Student: The target is an archaeal 2,3-bisphosphoglycerate-dependent phosphoglycerate mutase: MVDTIFLVRHAESEANKDRVYAGWSDSKLTALGMQQAESLKKRLGREGIGRVFSSDLERVRNTLGCLDLKCPVEFSSELRERNYGALEGTKWEDDPLRQKHHFDPLIRPPGGESAKDVQLRTWHFFQKKVFMAQEEKVLVVSHHTPLVTFICKFLGMPLNRWRAFRLGNAGLCILINEDGLWRVSLWNSMSALGLQNYGPLLENKK

The starting nanobody, numbered sequentially, is: DVQLVESGGGLVQPGGSLRLSCAASESIFRGSNMAWYRQGPGEQRELVAVISSNGVTAYADSVKGRFTISRDNAKNMVYLLMSNLRPEDTAVYYCNRLLAEPWGQGTQVTVSS

Tutor: Every structure and effect we discuss comes from computer prediction, not measurement.

Student: In the binder's CDR1, N33 hydrogen-bonds to the target's E38 and C66 backbone, while Y59 in CDR2 grazes the target's A31. How would N33S/Y59W change the interaction?

Tutor: It is predicted to weaken it, and the mutant has no reliable pose. Serine may be too short to bridge both partners, though the tryptophan could also contribute.

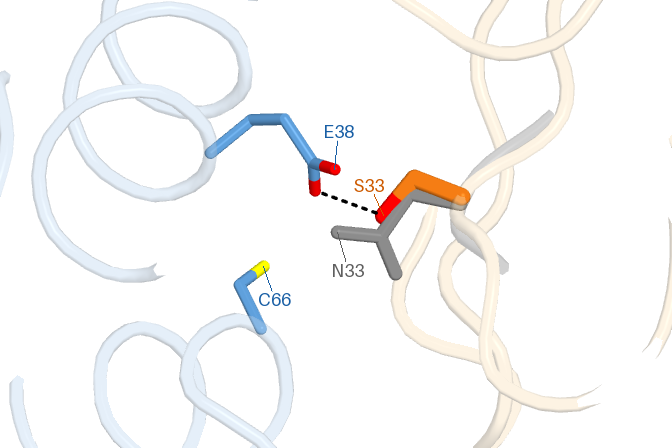
N33S beside the target's E38 and C66, with the old side chain gray, the new one orange and target residues blue. Throughout, dashed lines are the polar contacts of just the one model drawn; the text follows the consensus of the predictions, so the two can differ.

Student: The binder's V56 in CDR2 rests on the target's M34 and N62, and L98 in CDR3 on M34, Q35 and E38. What happens to binding with V56D/L98E?

Tutor: It likely drops sharply, with no dependable pose. Burying carboxylates against methionine is probably costly, and the target's E38 could repel the new glutamate.

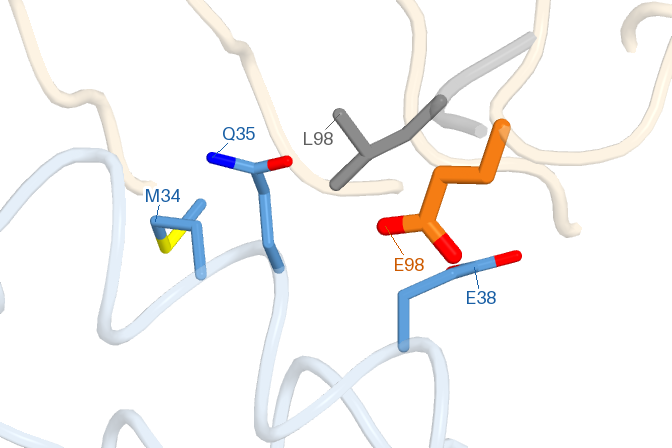
L98E, overlaid on the earlier pose, with the target's M34, Q35 and E38.

Student: The binder's A58 in CDR2 sits against the target's T30 and A31, and L99 in CDR3 against Q35 and E38. Does A58L/L99N bind better?

Tutor: No, the prediction is much worse, and the placement is uncertain. Leucine may crowd a spot suited to alanine, while asparagine offers less surface for packing.

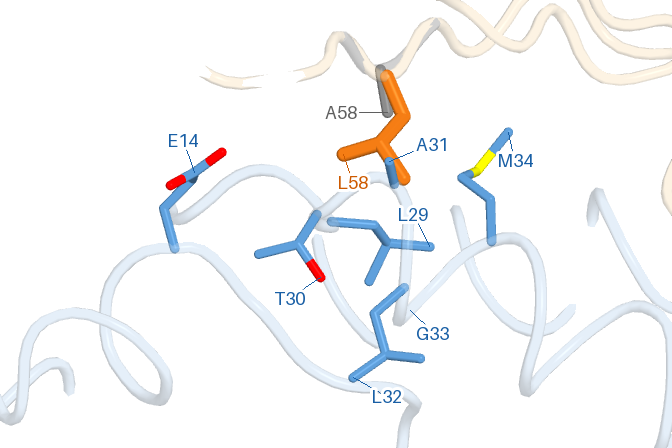
A58L, overlaid on the earlier pose, near the target's T30, A31 and M34.

Student: The binder's V50 and L98 both contact the target's M34, and S53 in CDR2 brushes G65 and D68. Does V50T/S53G/L98K hold on more tightly?

Tutor: Seemingly not; its predicted grip loosens greatly, leaving no trustworthy pose. Lysine might pair with the target's E38, but polar groups around M34 may cost more than that gains.

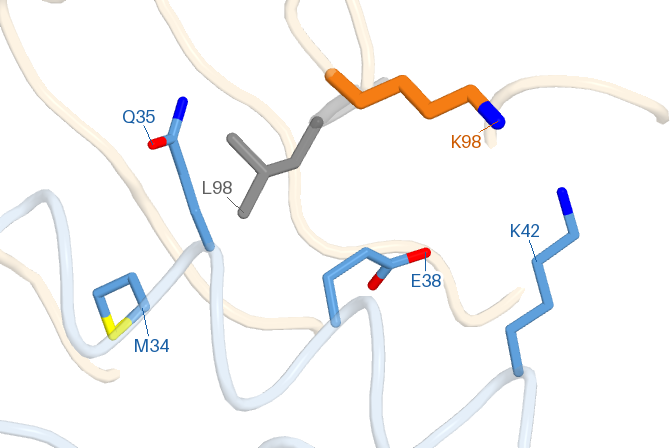
L98K with the target's M34, Q35, E38 and K42.

Student: N33I/A58P replaces the binder's link to E38 and C66 and its alanine against T30 and A31. Tighter, looser or the same?

Tutor: Much looser, by prediction, with no settled pose. Isoleucine's side chain cannot hydrogen-bond, and proline may distort the binder's strand.

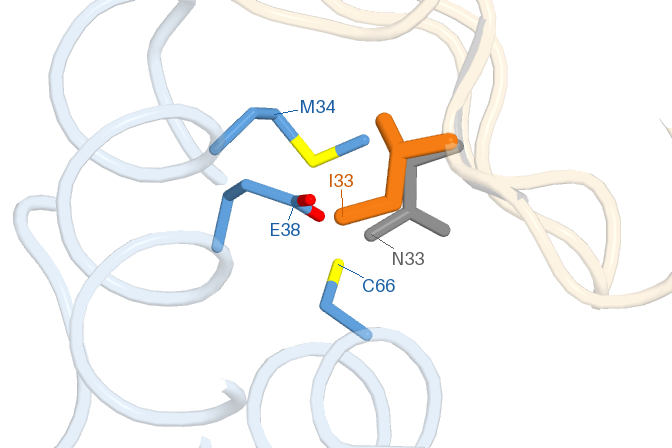
N33I, overlaid on the earlier pose, with the target's M34, E38 and C66.

Student: In CDR2, I51 skims the target's M34 and N54 lies against G65. With L98 on the M34–E38 helix, how would I51V/N54I/L98F change the interaction?

Tutor: It should weaken it greatly, and no convincing pose is predicted. A rigid ring may fit that helix poorly, but the edits can't be separated.

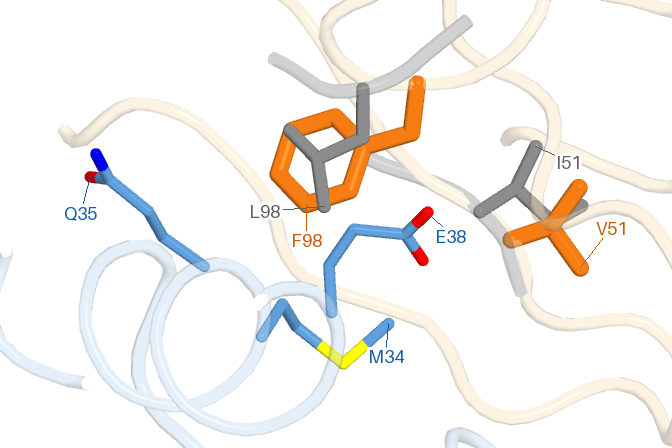
L98F and I51V with the target's M34, Q35 and E38.

Student: The binder's G31 in CDR1 hydrogen-bonds through its backbone to the target's K41, and V56 covers M34 and N62. What happens with G31E/V56M?

Tutor: Predicted binding stays about level. The binder's E31 only grazes K41, M56 keeps N62 but loses M34, and N54 leaves G65. Its A58 gains M34 and L99 gains S39, perhaps compensating. The starting design remains the running best.

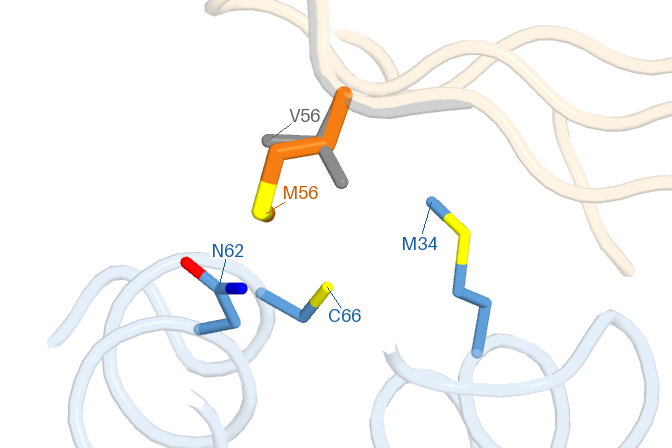
V56M, with the old binder overlaid on the new pose, near the target's M34, N62 and C66.

Student: Does G31Y/L98F bind better, changing the glycine bonded to K41 and the leucine on M34, Q35 and E38?

Tutor: No, it is predicted to be far worse, without a credible pose. Both mutants containing L98F fare badly, which casts suspicion on the ring without isolating it.

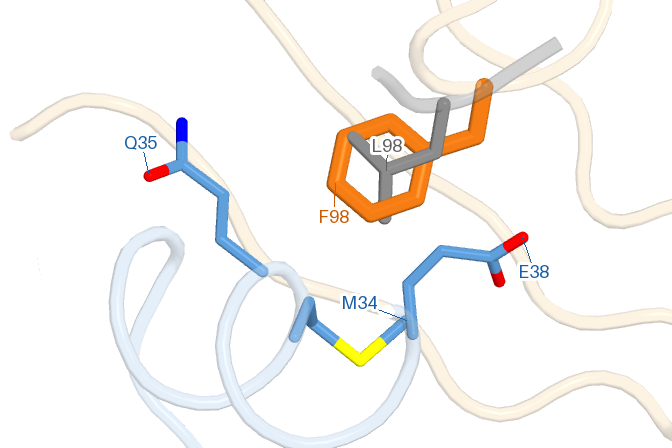
L98F against the target's M34, Q35 and E38.

Student: The binder's S52 in CDR2 nestles against the target's C66, and A58 against T30 and A31. Does S52L/A58L hold on more tightly?

Tutor: Seemingly not; the modelled grip is far looser and the pose unresolved. Both small residues may lie too close to the target to leave room for leucine.

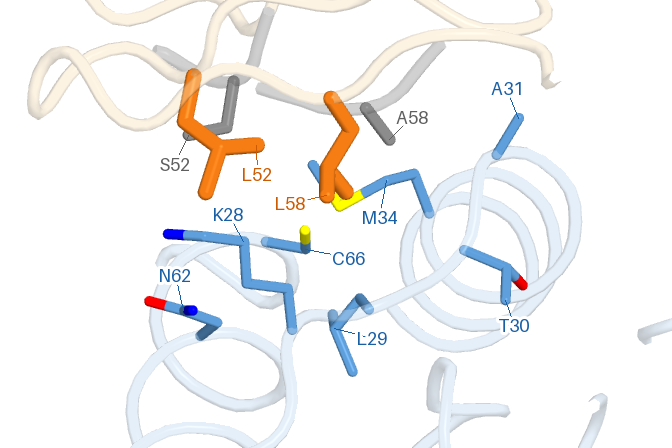
A58L and S52L near the target's T30, A31, M34 and C66.

Student: G31E/L99Q changes the glycine bonded to K41 and the leucine on Q35 and E38. What's the verdict?

Tutor: Tighter, in the prediction, so this becomes the running best. The binder's E31 keeps the K41 bond. Q99 still packs on E38 and adds hydrogen bonds to S39 and the Q35 backbone, although L98 loses M34. Glutamine plausibly suits this polar stretch of helix, but neither edit appears alone.

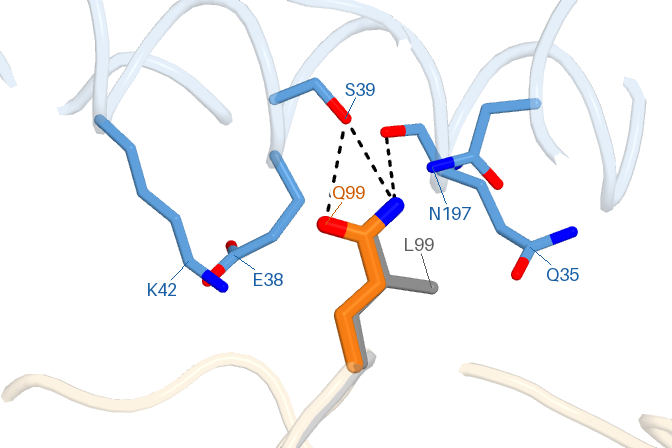
L99Q with the target's Q35, E38, S39 and K42.

Student: The binder's E31 now bonds to K41, and A58 still meets T30 and A31. How would E31W/A58V change the interaction?

Tutor: It is expected to weaken it greatly, with no firm pose. Even valine may be too big at position 58, or tryptophan may sit badly among the target's nearby charges.

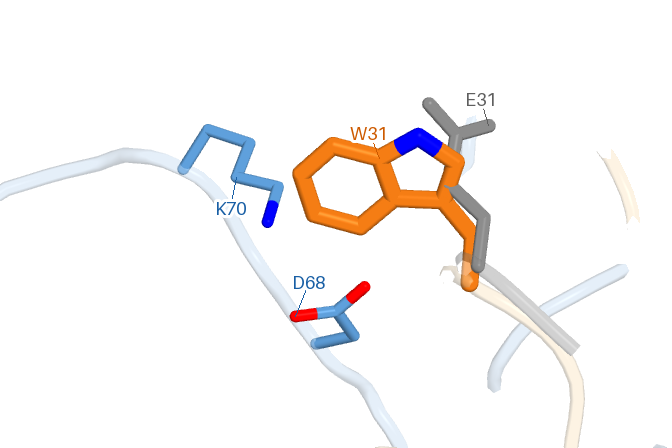
E31W, overlaid on the earlier pose, near the target's D68 and K70.

Student: The binder's N54 now only brushes G65, while Q99 contacts Q35, E38 and S39. What happens with N54R/Q99L?

Tutor: Binding likely goes down. The binder's R54 packs on G65 and forms a salt bridge with D68, and L98 regains M34, but position 99 loses its hydrogen bonds. Those may matter more than an exposed salt bridge, unless arginine carries its own cost.

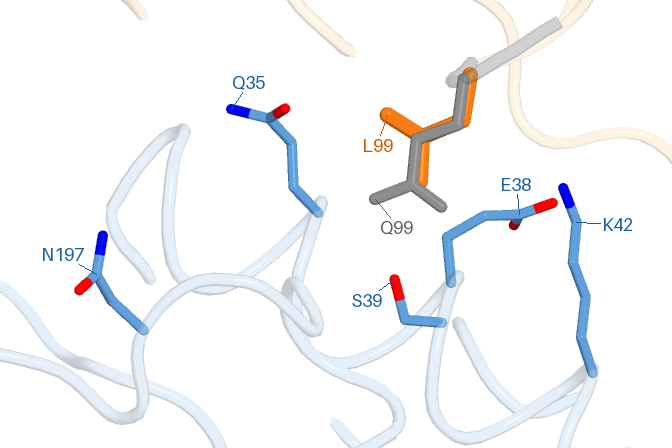
Q99L with the target's Q35, E38, S39 and K42.

Student: The binder's E31 holds K41, while N54 and Y59 lightly touch G65 and A31 respectively. Does E31D/N54L/Y59L bind better?

Tutor: Yes, it is predicted to, and it becomes the running best. D31 keeps the K41 bond and forms a salt bridge with the target's K70, despite the like charge of D68 nearby. L54 lies on G65 and D68, while L59 still just grazes A31. The binder also gains hydrogen bonds from S52 to the G65 backbone and S53 to D68, and V56 reaches G65. CDR2 appears to seat more snugly, though credit is shared.

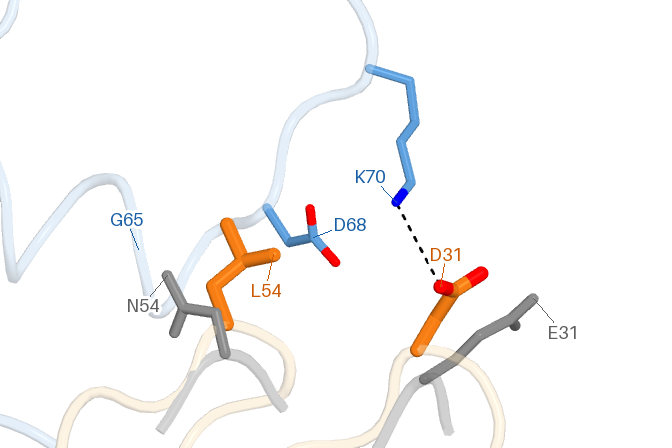
E31D and N54L with the target's G65, D68 and K70.

Student: The binder's S52 now contacts G65 and C66, L54 covers G65 and D68, and A58 meets T30, A31 and M34. Does S52G/L54F/A58E hold on more tightly?

Tutor: Seemingly not; its computed grip is far weaker, with no clear pose. Glycine removes serine's hydroxyl, and the larger residues may disturb a close fit.

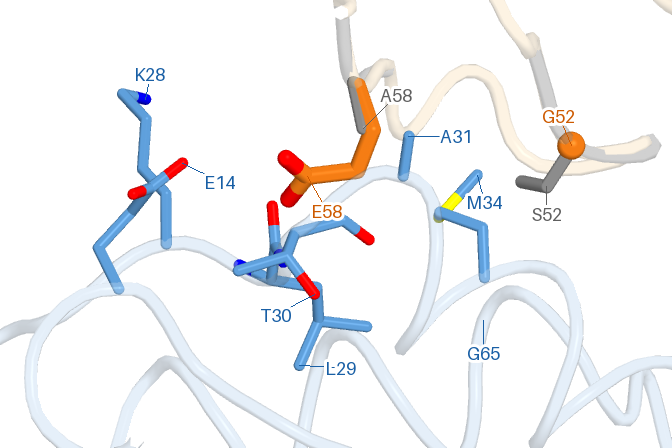
A58E and S52G, overlaid on the earlier pose, near the target's T30, A31, M34 and G65.

Student: In CDR2, T57 has only a glancing contact with the target's M34, as L59 does with A31. What's your verdict on T57W/L59Y?

Tutor: Tighter, by prediction, and it is carried forward as the running best. The binder's W57 packs on the target's K28, and Q99 adds a backbone hydrogen bond to K42. The restored Y59 stays peripheral, so tryptophan lying along lysine's hydrocarbon chain is the likelier explanation.

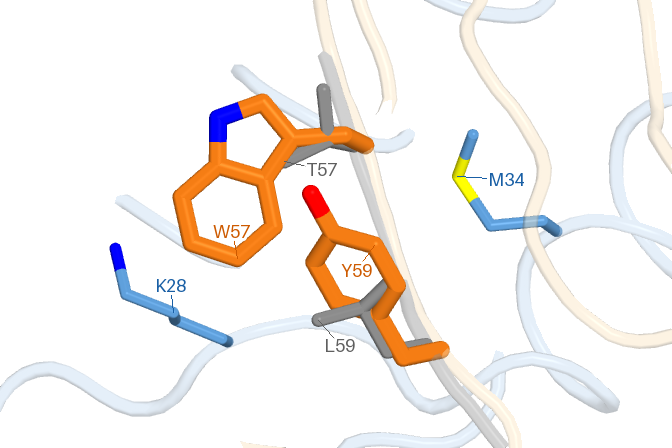
T57W and L59Y with the target's K28 and M34.

Student: The binder's N33 bridges E38 and C66, and S52 bonds to G65 while touching C66. How would N33G/S52N change the interaction?

Tutor: It would likely weaken it severely, and the pose becomes unreliable. Glycine gives up the bridge, and asparagine may not fit serine's space.

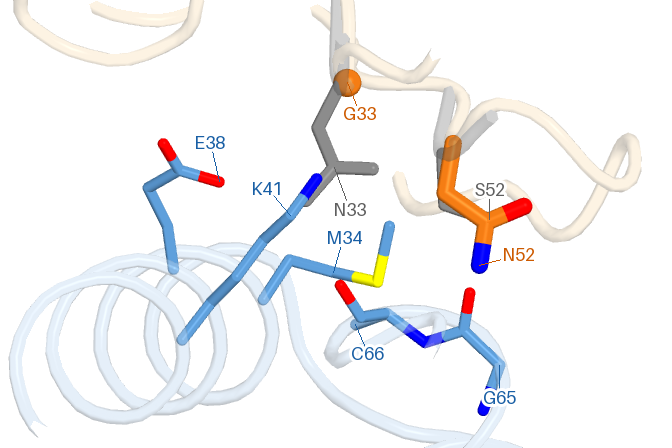
S52N and N33G, overlaid on the earlier pose, near the target's E38, G65 and C66.

Student: The binder's S32 in CDR1 skims K41, and V56 rests on M34, N62, G65 and C66. What happens with S32V/V56I?

Tutor: Predicted binding falls steeply. V32 makes no consistent target contact, I56 loses C66, and the binder's S52 loses its bond to G65. The branched residues may shift the loops, but these modest losses don't fully explain the drop.

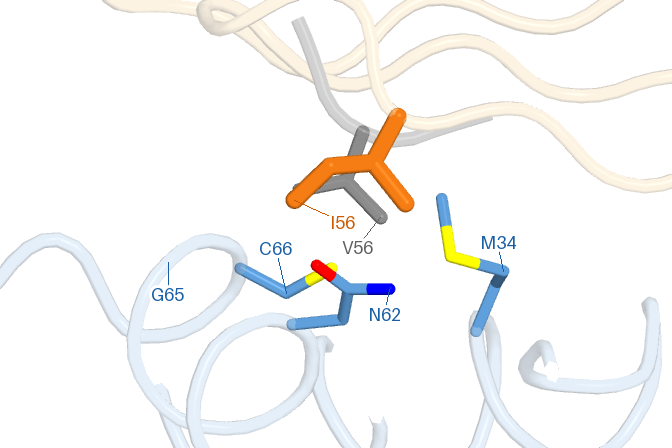
V56I with the target's M34, N62, G65 and C66.

Student: Which design is best overall?

Tutor: The one carrying G31D/N54L/T57W/L99Q relative to the start. It is predicted to bind far better, with a confidently modelled interface: DVQLVESGGGLVQPGGSLRLSCAASESIFRDSNMAWYRQGPGEQRELVAVISSLGVWAYADSVKGRFTISRDNAKNMVYLLMSNLRPEDTAVYYCNRLQAEPWGQGTQVTVSS

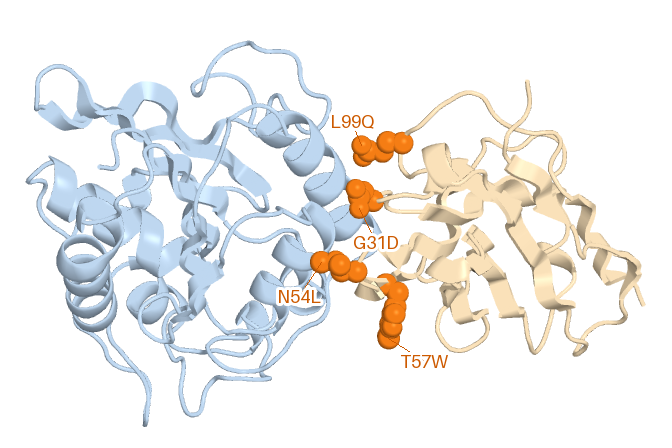
The final complex, with the target pale blue, the binder pale orange and side chains that differ from the start as orange spheres.

Student: What does this target want from a binder?

Tutor: The predictions favor a close fit across two target helices, around M34–K42 and N62–C66. On the binder, they favor keeping N33 as a hydrogen-bonding bridge, S52 and A58 small, and V50, V56 and L98 aliphatic. In the framework, L47 rests on the target's Q35, while D61 and K64 pair with K17 and E14, though none of these is varied.

Around that core, they favor aspartate at 31 facing the target's K70, serine at 53 bonding to D68, leucine at 54 over G65, tryptophan at 57 against K28, and glutamine at 99 bonding to Q35 and S39.

They disfavor replacing N33 or S52, enlarging A58, putting charge at 56 or 98, and placing rings at 31, 54 or 98. Since every mutant combines edits, these preferences are inferred rather than established position by position.